User: The target is the CP-type G domain of mitochondrial Genetic interactor of prohibitins 3 from Zygosaccharomyces rouxii.

Target sequence: TDVLEKIPRGSNILHVVPLPEFPFHFEKSLLEVPHFNTSLLLTKGDQLANDKNTLQRRSLVFFKDFLKYQLGIISNKTVAVSGLKNWNIQSAYAAMNANSYLVGDANVGKSTLINSVMQRYLGYKIHTDRKGQIVTNEPSVKDLKNIKHFFKNQFAGVSHIPNMTRNLQGYRVGDKFIYDLPGFTTN

Starting nanobody, numbered sequentially: QVQLQESGGGSVQPGGSLTLSCAASGYTFSRAIMGWFRQAPGKENEGVAAISASGGSTTYADSVKGRFTISRDNAKDTVYLRMNSLKPEDTAIYYCASETYIYYYVGSNFYWGQGTQVTVSS

Backbone model:
Amino acid sequence: TDVLEKIPRGSNILHVVPLPEFPFHFEKSLLEVPHFNTSLLLTKGDQLANDKNTLQRRSLVFFKDFLKYQLGIISNKTVAVSGLKNWNIQSAYAAMNANSYLVGDANVGKSTLINSVMQRYLGYKIHTDRKGQIVTNEPSVKDLKNIKHFFKNQFAGVSHIPNMTRNLQGYRVGDKFIYDLPGFTTN
Amino acid sequence: QVQLQESGGGSVQPGGSLTLSCAASGYTFSRAIMGWFRQAPGKENEGVAAISASGGSTTYADSVKGRFTISRDNAKDTVYLRMNSLKPEDTAIYYCASETYIYYYVGSNFYWGQGTQVTVSS
């Protein structure tokens, strides 16, 4: 598709597909293009399996067999996760590089997955007081420090994407930039 | 859906003035850091100016200090860049950018606009 033509060769691709809805939302060409480093992130695994073991040992194995025998695709970089239940989030984090492209339809679980990664691996914690109210360490604006951090790090993140769409958006996860491709749709 | 729409670019003689605007929609503008970045032909992106969510803190690149002023109007969800004493070196595409930190310095959502061209030539 024309989206693939805009992504630099050798790029790290995170293709997000909701496991219970497969083969909808799946773009097999992302796994067939030899110049991308593509990981398949199967989200919403909690809707298909009752626990993490069943997801890993049965649901994922069946999925990989389907890819191999029905579509002729062998993918060693396939991870089944649940952002809601925090299943296998460490494997999703391990698939992220300094600059990764998050590729998937709307509502396939992209933001839920990214938020789970942020909570687990960036020290984000939700705290409650004795009355059950959330006591947030959310970085509202700490004026000068946040502005200087913004100013410095936006340079680092954007300077490597001069030919992408002008309406760039995404997520910063520590030192990693995860670019969300607006307008991507599966055929 | 989030949009950042720049306007106010154009051509101007050296020494002239322009004011850029960036209208934001689709998110909570009042909680976001806003800024302007620029990219000249053949050069990397550089930060121009940034302003805190409250408007209480600003920072500028050394090359534009004293000439450019960033401001914001949270009632209109708009950030501005007033550019005075423009030089040919200011010629670039200017991008509006936004970042809302989820966790102190380490996790955020970010957005960039489509850019507006500023050309300073005689």
């Amino acid at each position: 598709t024309d989206v693939l033509e805009k992504i630099p060769r050798g790029s790290n691709i995170l293709h997000v597909v909701p496991l219970p809805e497969f083969p909808f939302h799946f773009e097999k060409s992302l796994l067939e293009v030899p110049h991308f480093n593509t990981s398949l992130l199967l989200t919403k695994g909690d809707q298909l399996a009752n626990d993490k073991n069943t997801l890993q040992r049965r649901s994922l194995v069946f999925f990989k067999d389907f890819l191999k025998y029905q579509l002729g695709i062998i993918s060693n970089k396939t991870v089944a996760v649940s952002g809601l239940k925090n299943w296998n989030i460490q494997s999703a984090y391990a698939a992220m590089n300094a600059n990764s492209y998050l590729v998937g339809d709307a509502n396939v679980g992209k933001s839920t997955l990214i938020n789970s990664v942020m909570q687990r691996y960036l020290g984000y914690k939700i705290h409650t007081d004795r009355k059950g109210q959330i006591v947030t360490n959310e970085p509202s604006v700490k004026d000068l420090k946040n502005i200087k951090h913004f100013f410095k790090n936006q340079f680092a993140g954007v300077s490597h994407i001069p030919n992408m769409t002008r309406n760039l958006q995404g997520y910063r996860v520590g030192d990693k930039f995860i670019y969300d491709l607006p307008g991507f749709t599966t055929n | 859906q989030v949009q950042l729409q720049e306007s106010g670019g154009g051509s101007v003689q050296p020494g002239g003035s322009l004011t850029l605007s960036c209208a934001a929609s689709g998110y909570t503008f009042s909680r976001a850091i806003m800024g302007w970045f620029r990219q000249a032909p053949g050069k990397e992106n550089e930060g121009v100016a940034a302003i805190s969510a409250s408007g209480g803190s600003t920072t500028y690149a050394d090359s534009v200090k004293g000439r450019f002023t960033i401001s914001r109007d949270n009632a209109k969800d708009t950030v501005y860049l007033r550019m005075n004493s423009l030089k040919p070196e200011d010629t670039a595409i200017y991008y509006c950018a936004s970042e809302t930190y989820i966790y102190y310095y380490v996790g955020s959502n970010f957005y960039w606009g489509q850019g507006t061209q500023v050309t300073v030539s005689s």

All structures and binding outcomes here are computed, not measured.

What does F110H do in the nanobody?

Advisor: Phe110, in CDR3, rests against target Tyr171, Phe177 and Tyr179, and its backbone hydrogen-bonds to Gly170. With histidine, predicted affinity falls sharply. No reliable binding pose emerges, probably because the smaller, polar ring suits this aromatic patch poorly.

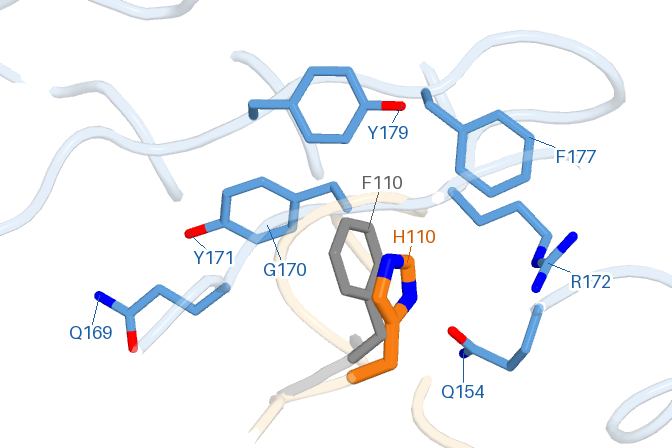
F110H overlaid on the parent pose, with the old side chain gray, the new one orange and target residues, including Tyr171 and Phe177, blue. Only one of the repeated predictions is pictured each time, with dashes for its possible hydrogen bonds; the text goes by what most predictions agree on, which may be fewer bonds.

User: What about G107N with F110W?

Advisor: Gly107 grazes target Met118, Leu122 and Arg172, while Phe110 covers the aromatic patch. Computed binding goes far down. The complex is too uncertain to interpret, though tryptophan may be too bulky.

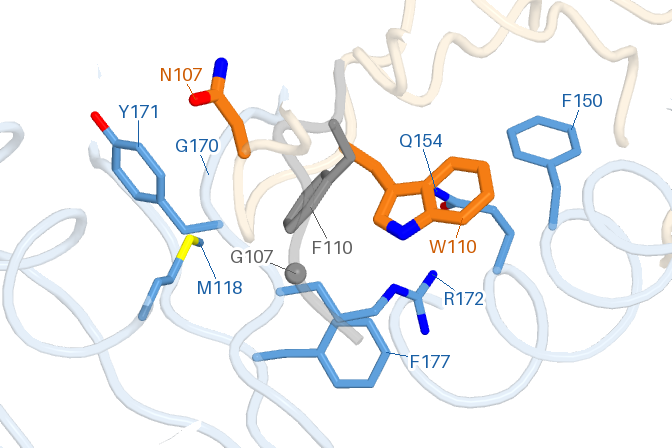
G107N and F110W overlaid on the parent pose, near target Met118, Tyr171 and Phe177.

User: And G35R with Y104T?

Advisor: Gly35 in CDR1 just reaches target Phe150, and Tyr104 in CDR3 contacts target Lys142. The pair is predicted to be strongly deleterious, with no dependable pose. Arginine may not fit where glycine sits.

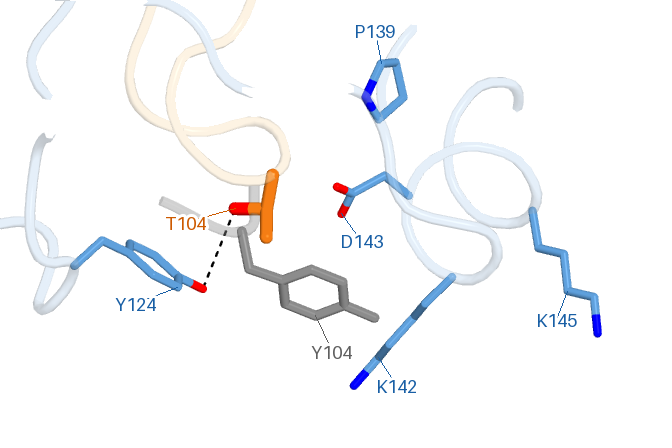
Y104T with target Lys142 and Asp143.

User: How do Y101W and S108H fare?

Advisor: Tyr101 hydrogen-bonds to target His149 and Phe150, and Ser108 pairs backbones with target Arg172. Predicted affinity decreases greatly. The binder's placement becomes unclear; either larger ring might crowd CDR3.

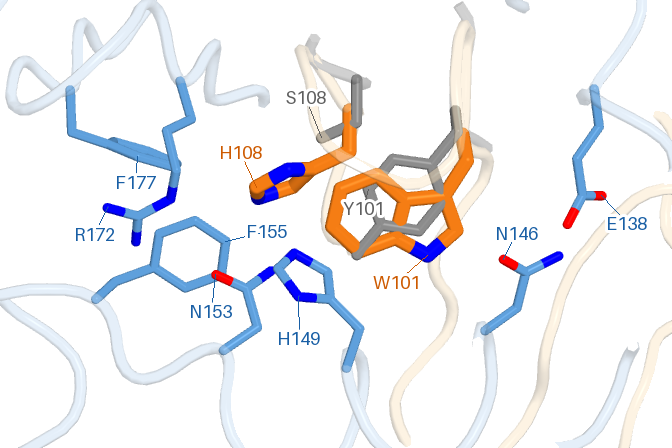
Y101W and S108H with target His149 and Arg172.

User: What happens with V106E and G107V?

Advisor: Val106 touches target Leu122, while Gly107 only skims that helical surface. Predicted affinity rises, and this design becomes the parent sequence. Glu106 hydrogen-bonds to target Tyr121 and retains a backbone bond to Gly174, while Val107 nestles against target Met118, Tyr121 and Leu122. The polar bond, the added hydrophobic cover or both could be responsible.

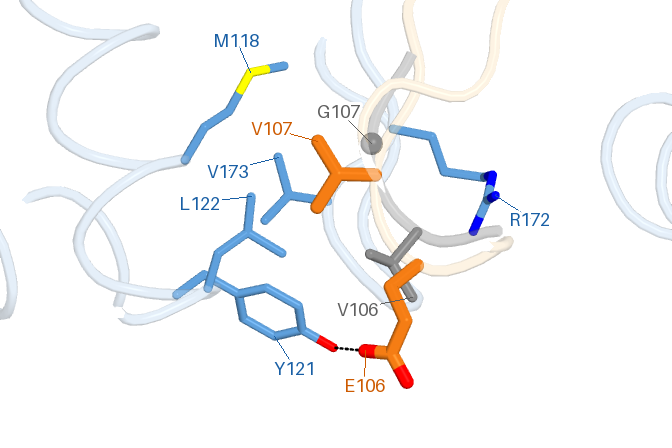
V106E and G107V with target Met118, Tyr121 and Leu122.

User: What about V107I with Y111H?

Advisor: Val107 occupies that helical patch; Tyr111 lies against target Gln169 and hydrogen-bonds to Gln133. Computed binding goes down. Ile107 keeps target Met118 but trades Tyr121 and Leu122 for Val173, His111 bonds to Gln169 instead, and Glu106 loses its bond to Tyr121. A poorer fit against the helix may contribute.

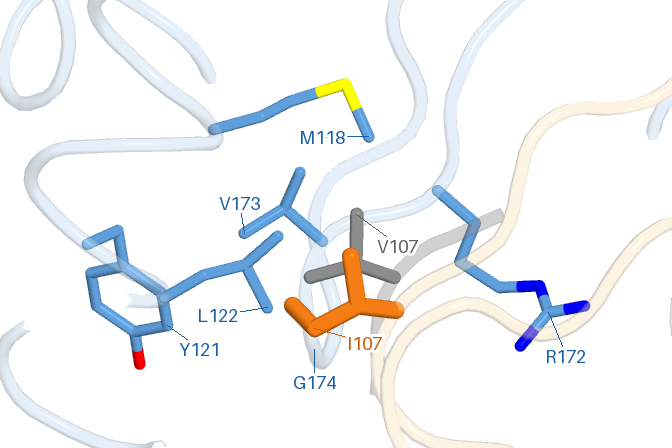
V107I with target Met118, Tyr121 and Val173.

User: And S52Y with Y101E?

Advisor: Ser52 in CDR2 contacts target Asp143, and in this parent Tyr101 hydrogen-bonds to target Asn146 and Asn153. Predicted affinity falls steeply. The binder shifts, Tyr52 scarcely reaches target Ile147, and Glu101 finds no stable partner. Lost contacts around target Asn146 and Phe150 probably add to the cost.

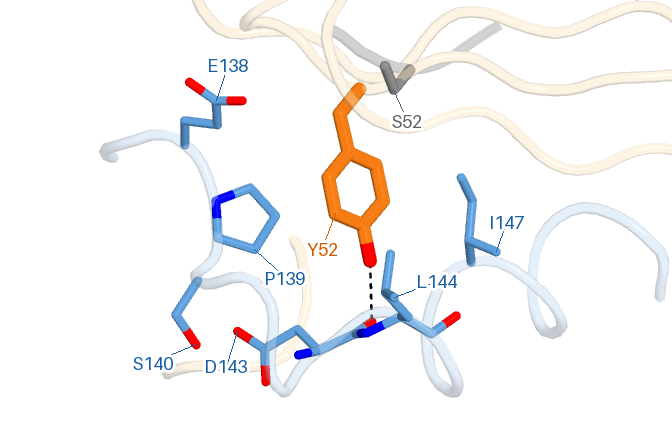
S52Y with target Asp143 and Ile147.

User: What does Y111K do alone?

Advisor: It replaces the tyrosine spanning target Gln133 and Gln169, and is predicted to be highly deleterious. Lys111 contacts target Asn167 instead, and binder Phe110 loses Gln169. A flexible chain apparently cannot support this stretch as the ring does.

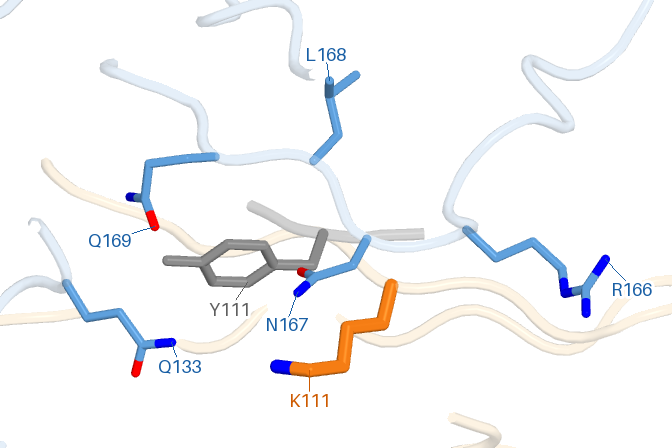
Y111K with target Gln133, Asn167 and Gln169.

User: How about S108N with F110L?

Advisor: Ser108 and Phe110 pair with the target strand's backbone at Arg172 and Gly170. Computed binding goes down markedly, and no trustworthy pose remains. Leucine is hydrophobic but may lack the flat surface the aromatic patch favors; Asn108 could also interfere.

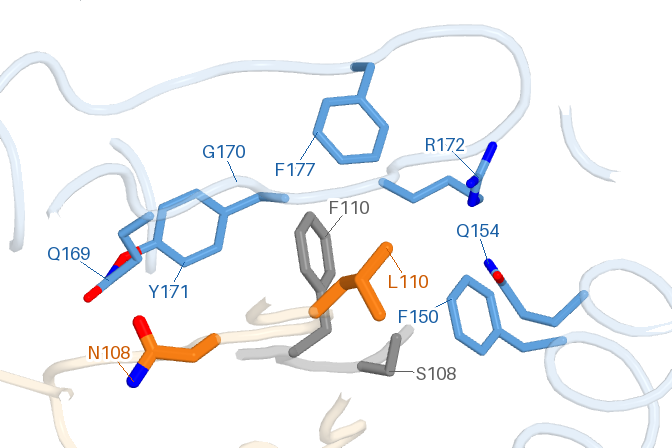
S108N and F110L with target Tyr171, Arg172 and Phe177.

User: And S54T?

Advisor: Ser54 in CDR2 hydrogen-bonds to target Asp143. The substitution is predicted to be neutral, so the parent sequence keeps serine. Thr54 only brushes Asp143, suggesting that this bond matters little.

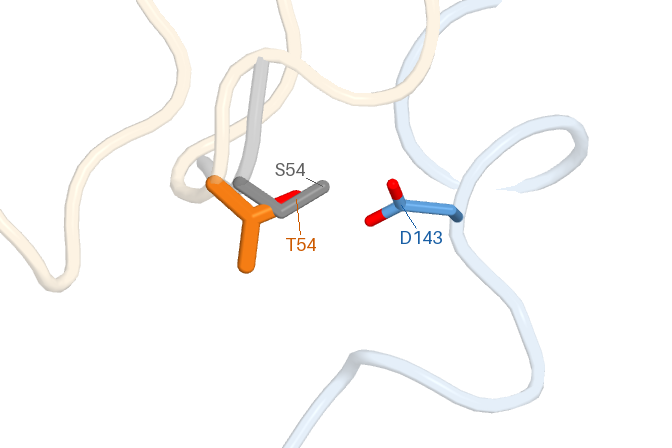
S54T with target Asp143.

User: What do R31F and S108I do?

Advisor: Arg31 in CDR1 forms a salt bridge with target Glu138, and Ser108 pairs with target Arg172. Predicted affinity decreases sharply. In a shifted pose, Phe31 meets target Pro139 and Val141, Ile108 pairs with target Gly170, and binder Glu99 loses its salt bridge to Arg172. CDR3 seems to slip two residues along the strand.

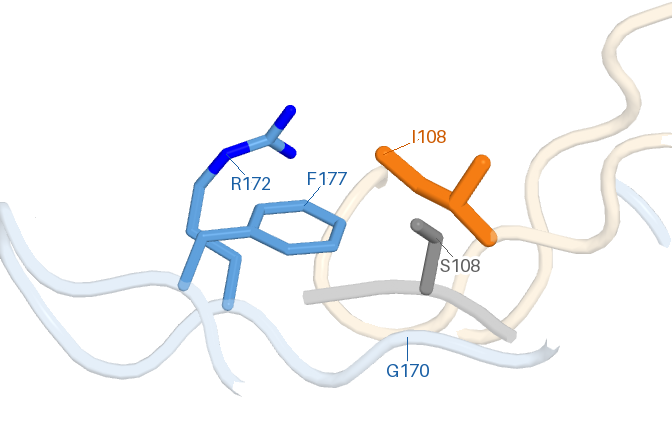
S108I with target Gly170, Arg172 and Phe177.

User: What about S108D with F110L?

Advisor: The original residues hold the target strand, with Phe110 also touching its aromatic side chains. Predicted affinity falls a long way, leaving no credible pose. Aspartate near target Arg172 might look attractive, but the parent's bond there uses backbone atoms, so opposite charge need not help.

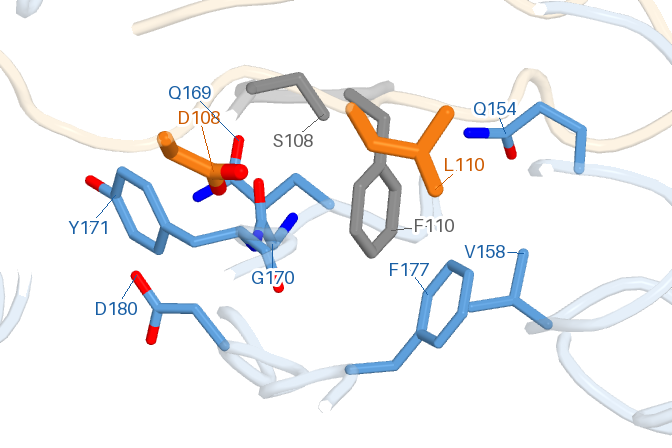
S108D and F110L overlaid on the parent pose, near target Tyr171 and Phe177.

User: And E99Y with I102S?

Advisor: Glu99 contacts target Phe150 and pairs with Arg172's charge; Ile102 sits against target Met118, Ile134 and Thr136. Together the substitutions are predicted to be severely deleterious. The pose is unresolved, and losing either the charge or the hydrophobic packing could explain it.

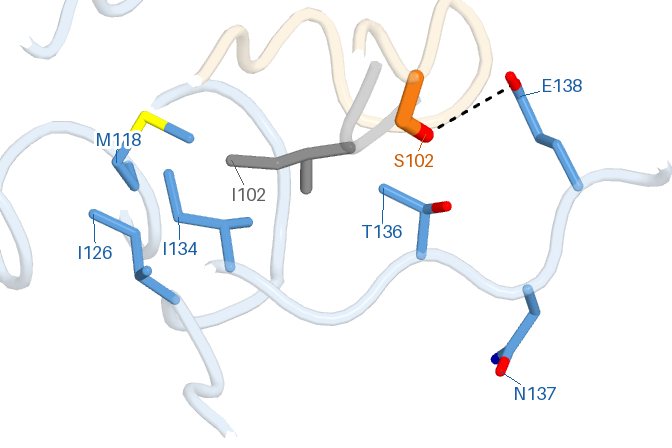
I102S with target Met118, Ile134 and Thr136.

User: How do R31T and Y103R fare?

Advisor: Arg31 has the salt bridge to target Glu138, and Tyr103 leans on target Leu122. Computed binding goes up, making this the parent sequence. Thr31 has no consistent contact, while Arg103 keeps the packing, hydrogen-bonds to Leu122's backbone and bonds to Glu138 through its own. Binder Ile102 also reaches target Ile126. These gains may outweigh the lost bridge, though neither substitution is isolated.

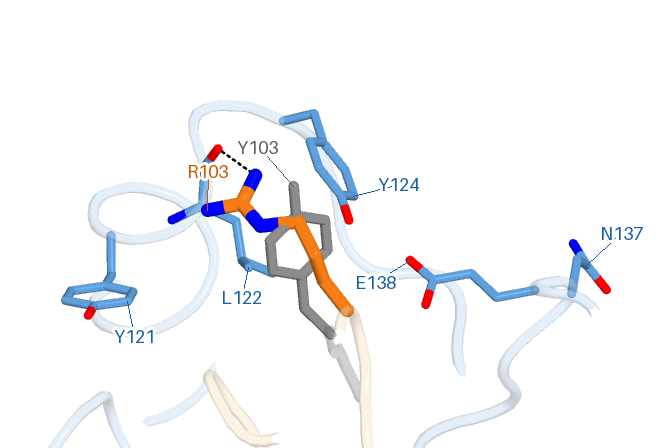
Y103R with target Leu122 and Glu138.

User: What about T100V with Y101R?

Advisor: Both residues lightly touch target Thr136, and Tyr101 now only skims target Asn146, His149 and Phe150. Predicted affinity decreases. Val100 has no lasting contact, and Arg101 lies near target Arg172, suggesting charge repulsion. Binder Arg103 also loses its bond to Leu122.

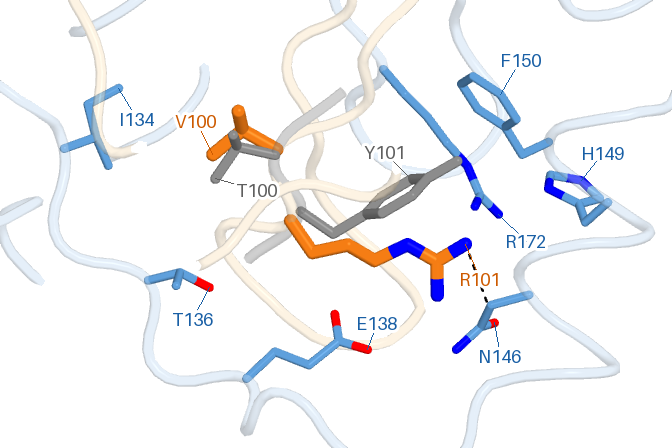
T100V and Y101R with target Thr136 and Arg172.

User: And R103K with S108T?

Advisor: Arg103 and Ser108 bond to the target backbone at Leu122 and Arg172. Although both substitutions are conservative, computed binding goes down steeply, with no convincing pose. Lysine may not reproduce arginine's hydrogen bonding, or threonine's branch may crowd the strand pairing.

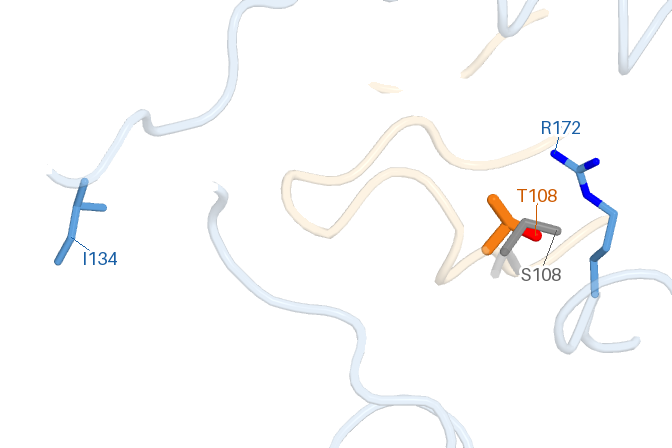
S108T with target Ile134 and Arg172.

User: What does N109I do?

Advisor: Asn109 rests on target Tyr171. Predicted affinity increases, and the substitution joins the parent sequence. Ile109 keeps Tyr171 and adds target Ile134, so a nonpolar side chain probably suits this surface better than an amide. Binder Tyr101 also gains a hydrogen bond to target Arg172.

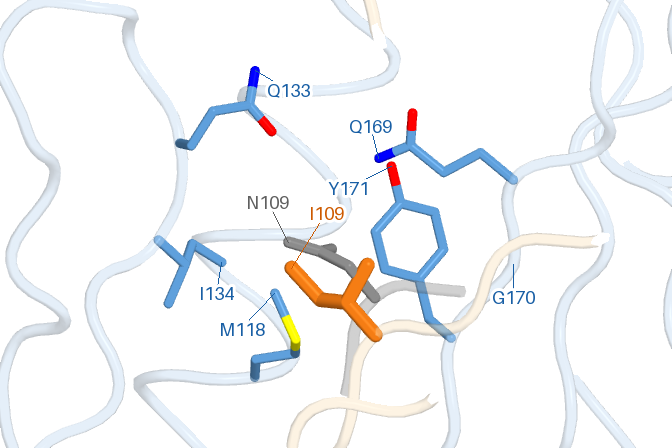
N109I with target Ile134 and Tyr171.

User: Which design is best overall, and what does this target want?

Advisor: The best carries R31T, Y103R, V106E, G107V and N109I, with a confidently modelled interface and predicted affinity far above the start.

Final sequence: QVQLQESGGGSVQPGGSLTLSCAASGYTFSTAIMGWFRQAPGKENEGVAAISASGGSTTYADSVKGRFTISRDNAKDTVYLRMNSLKPEDTAIYYCASETYIRYYEVSIFYWGQGTQVTVSS

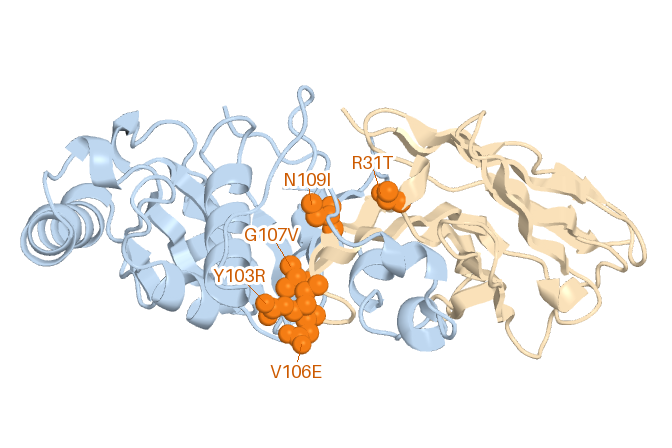
The final complex, with the target pale blue, the binder pale orange and substituted side chains as orange spheres.

The predictions favor backbone pairing from binder residues 106, 108, 110 and 112 to target Gly174, Arg172, Gly170 and Leu168. Along that stretch, single substitutions support hydrophobic Ile109, Phe110 on the aromatic patch and Tyr111 against target Gln169.

Paired substitutions suggest Glu106, compact Val107 and Arg103 for the target's Met118, Tyr121 and Leu122 surface, with hydrophobic Ile102 alongside and acidic Glu99 facing target Arg172. Binder Ile33, Phe37 and Ala50 cover target Phe150, though their importance is untested.

The predictions argue against replacing Phe110 or putting lysine at 111. They also discourage charge at 101 and anything larger than serine at 108, although those substitutions always come with a second change.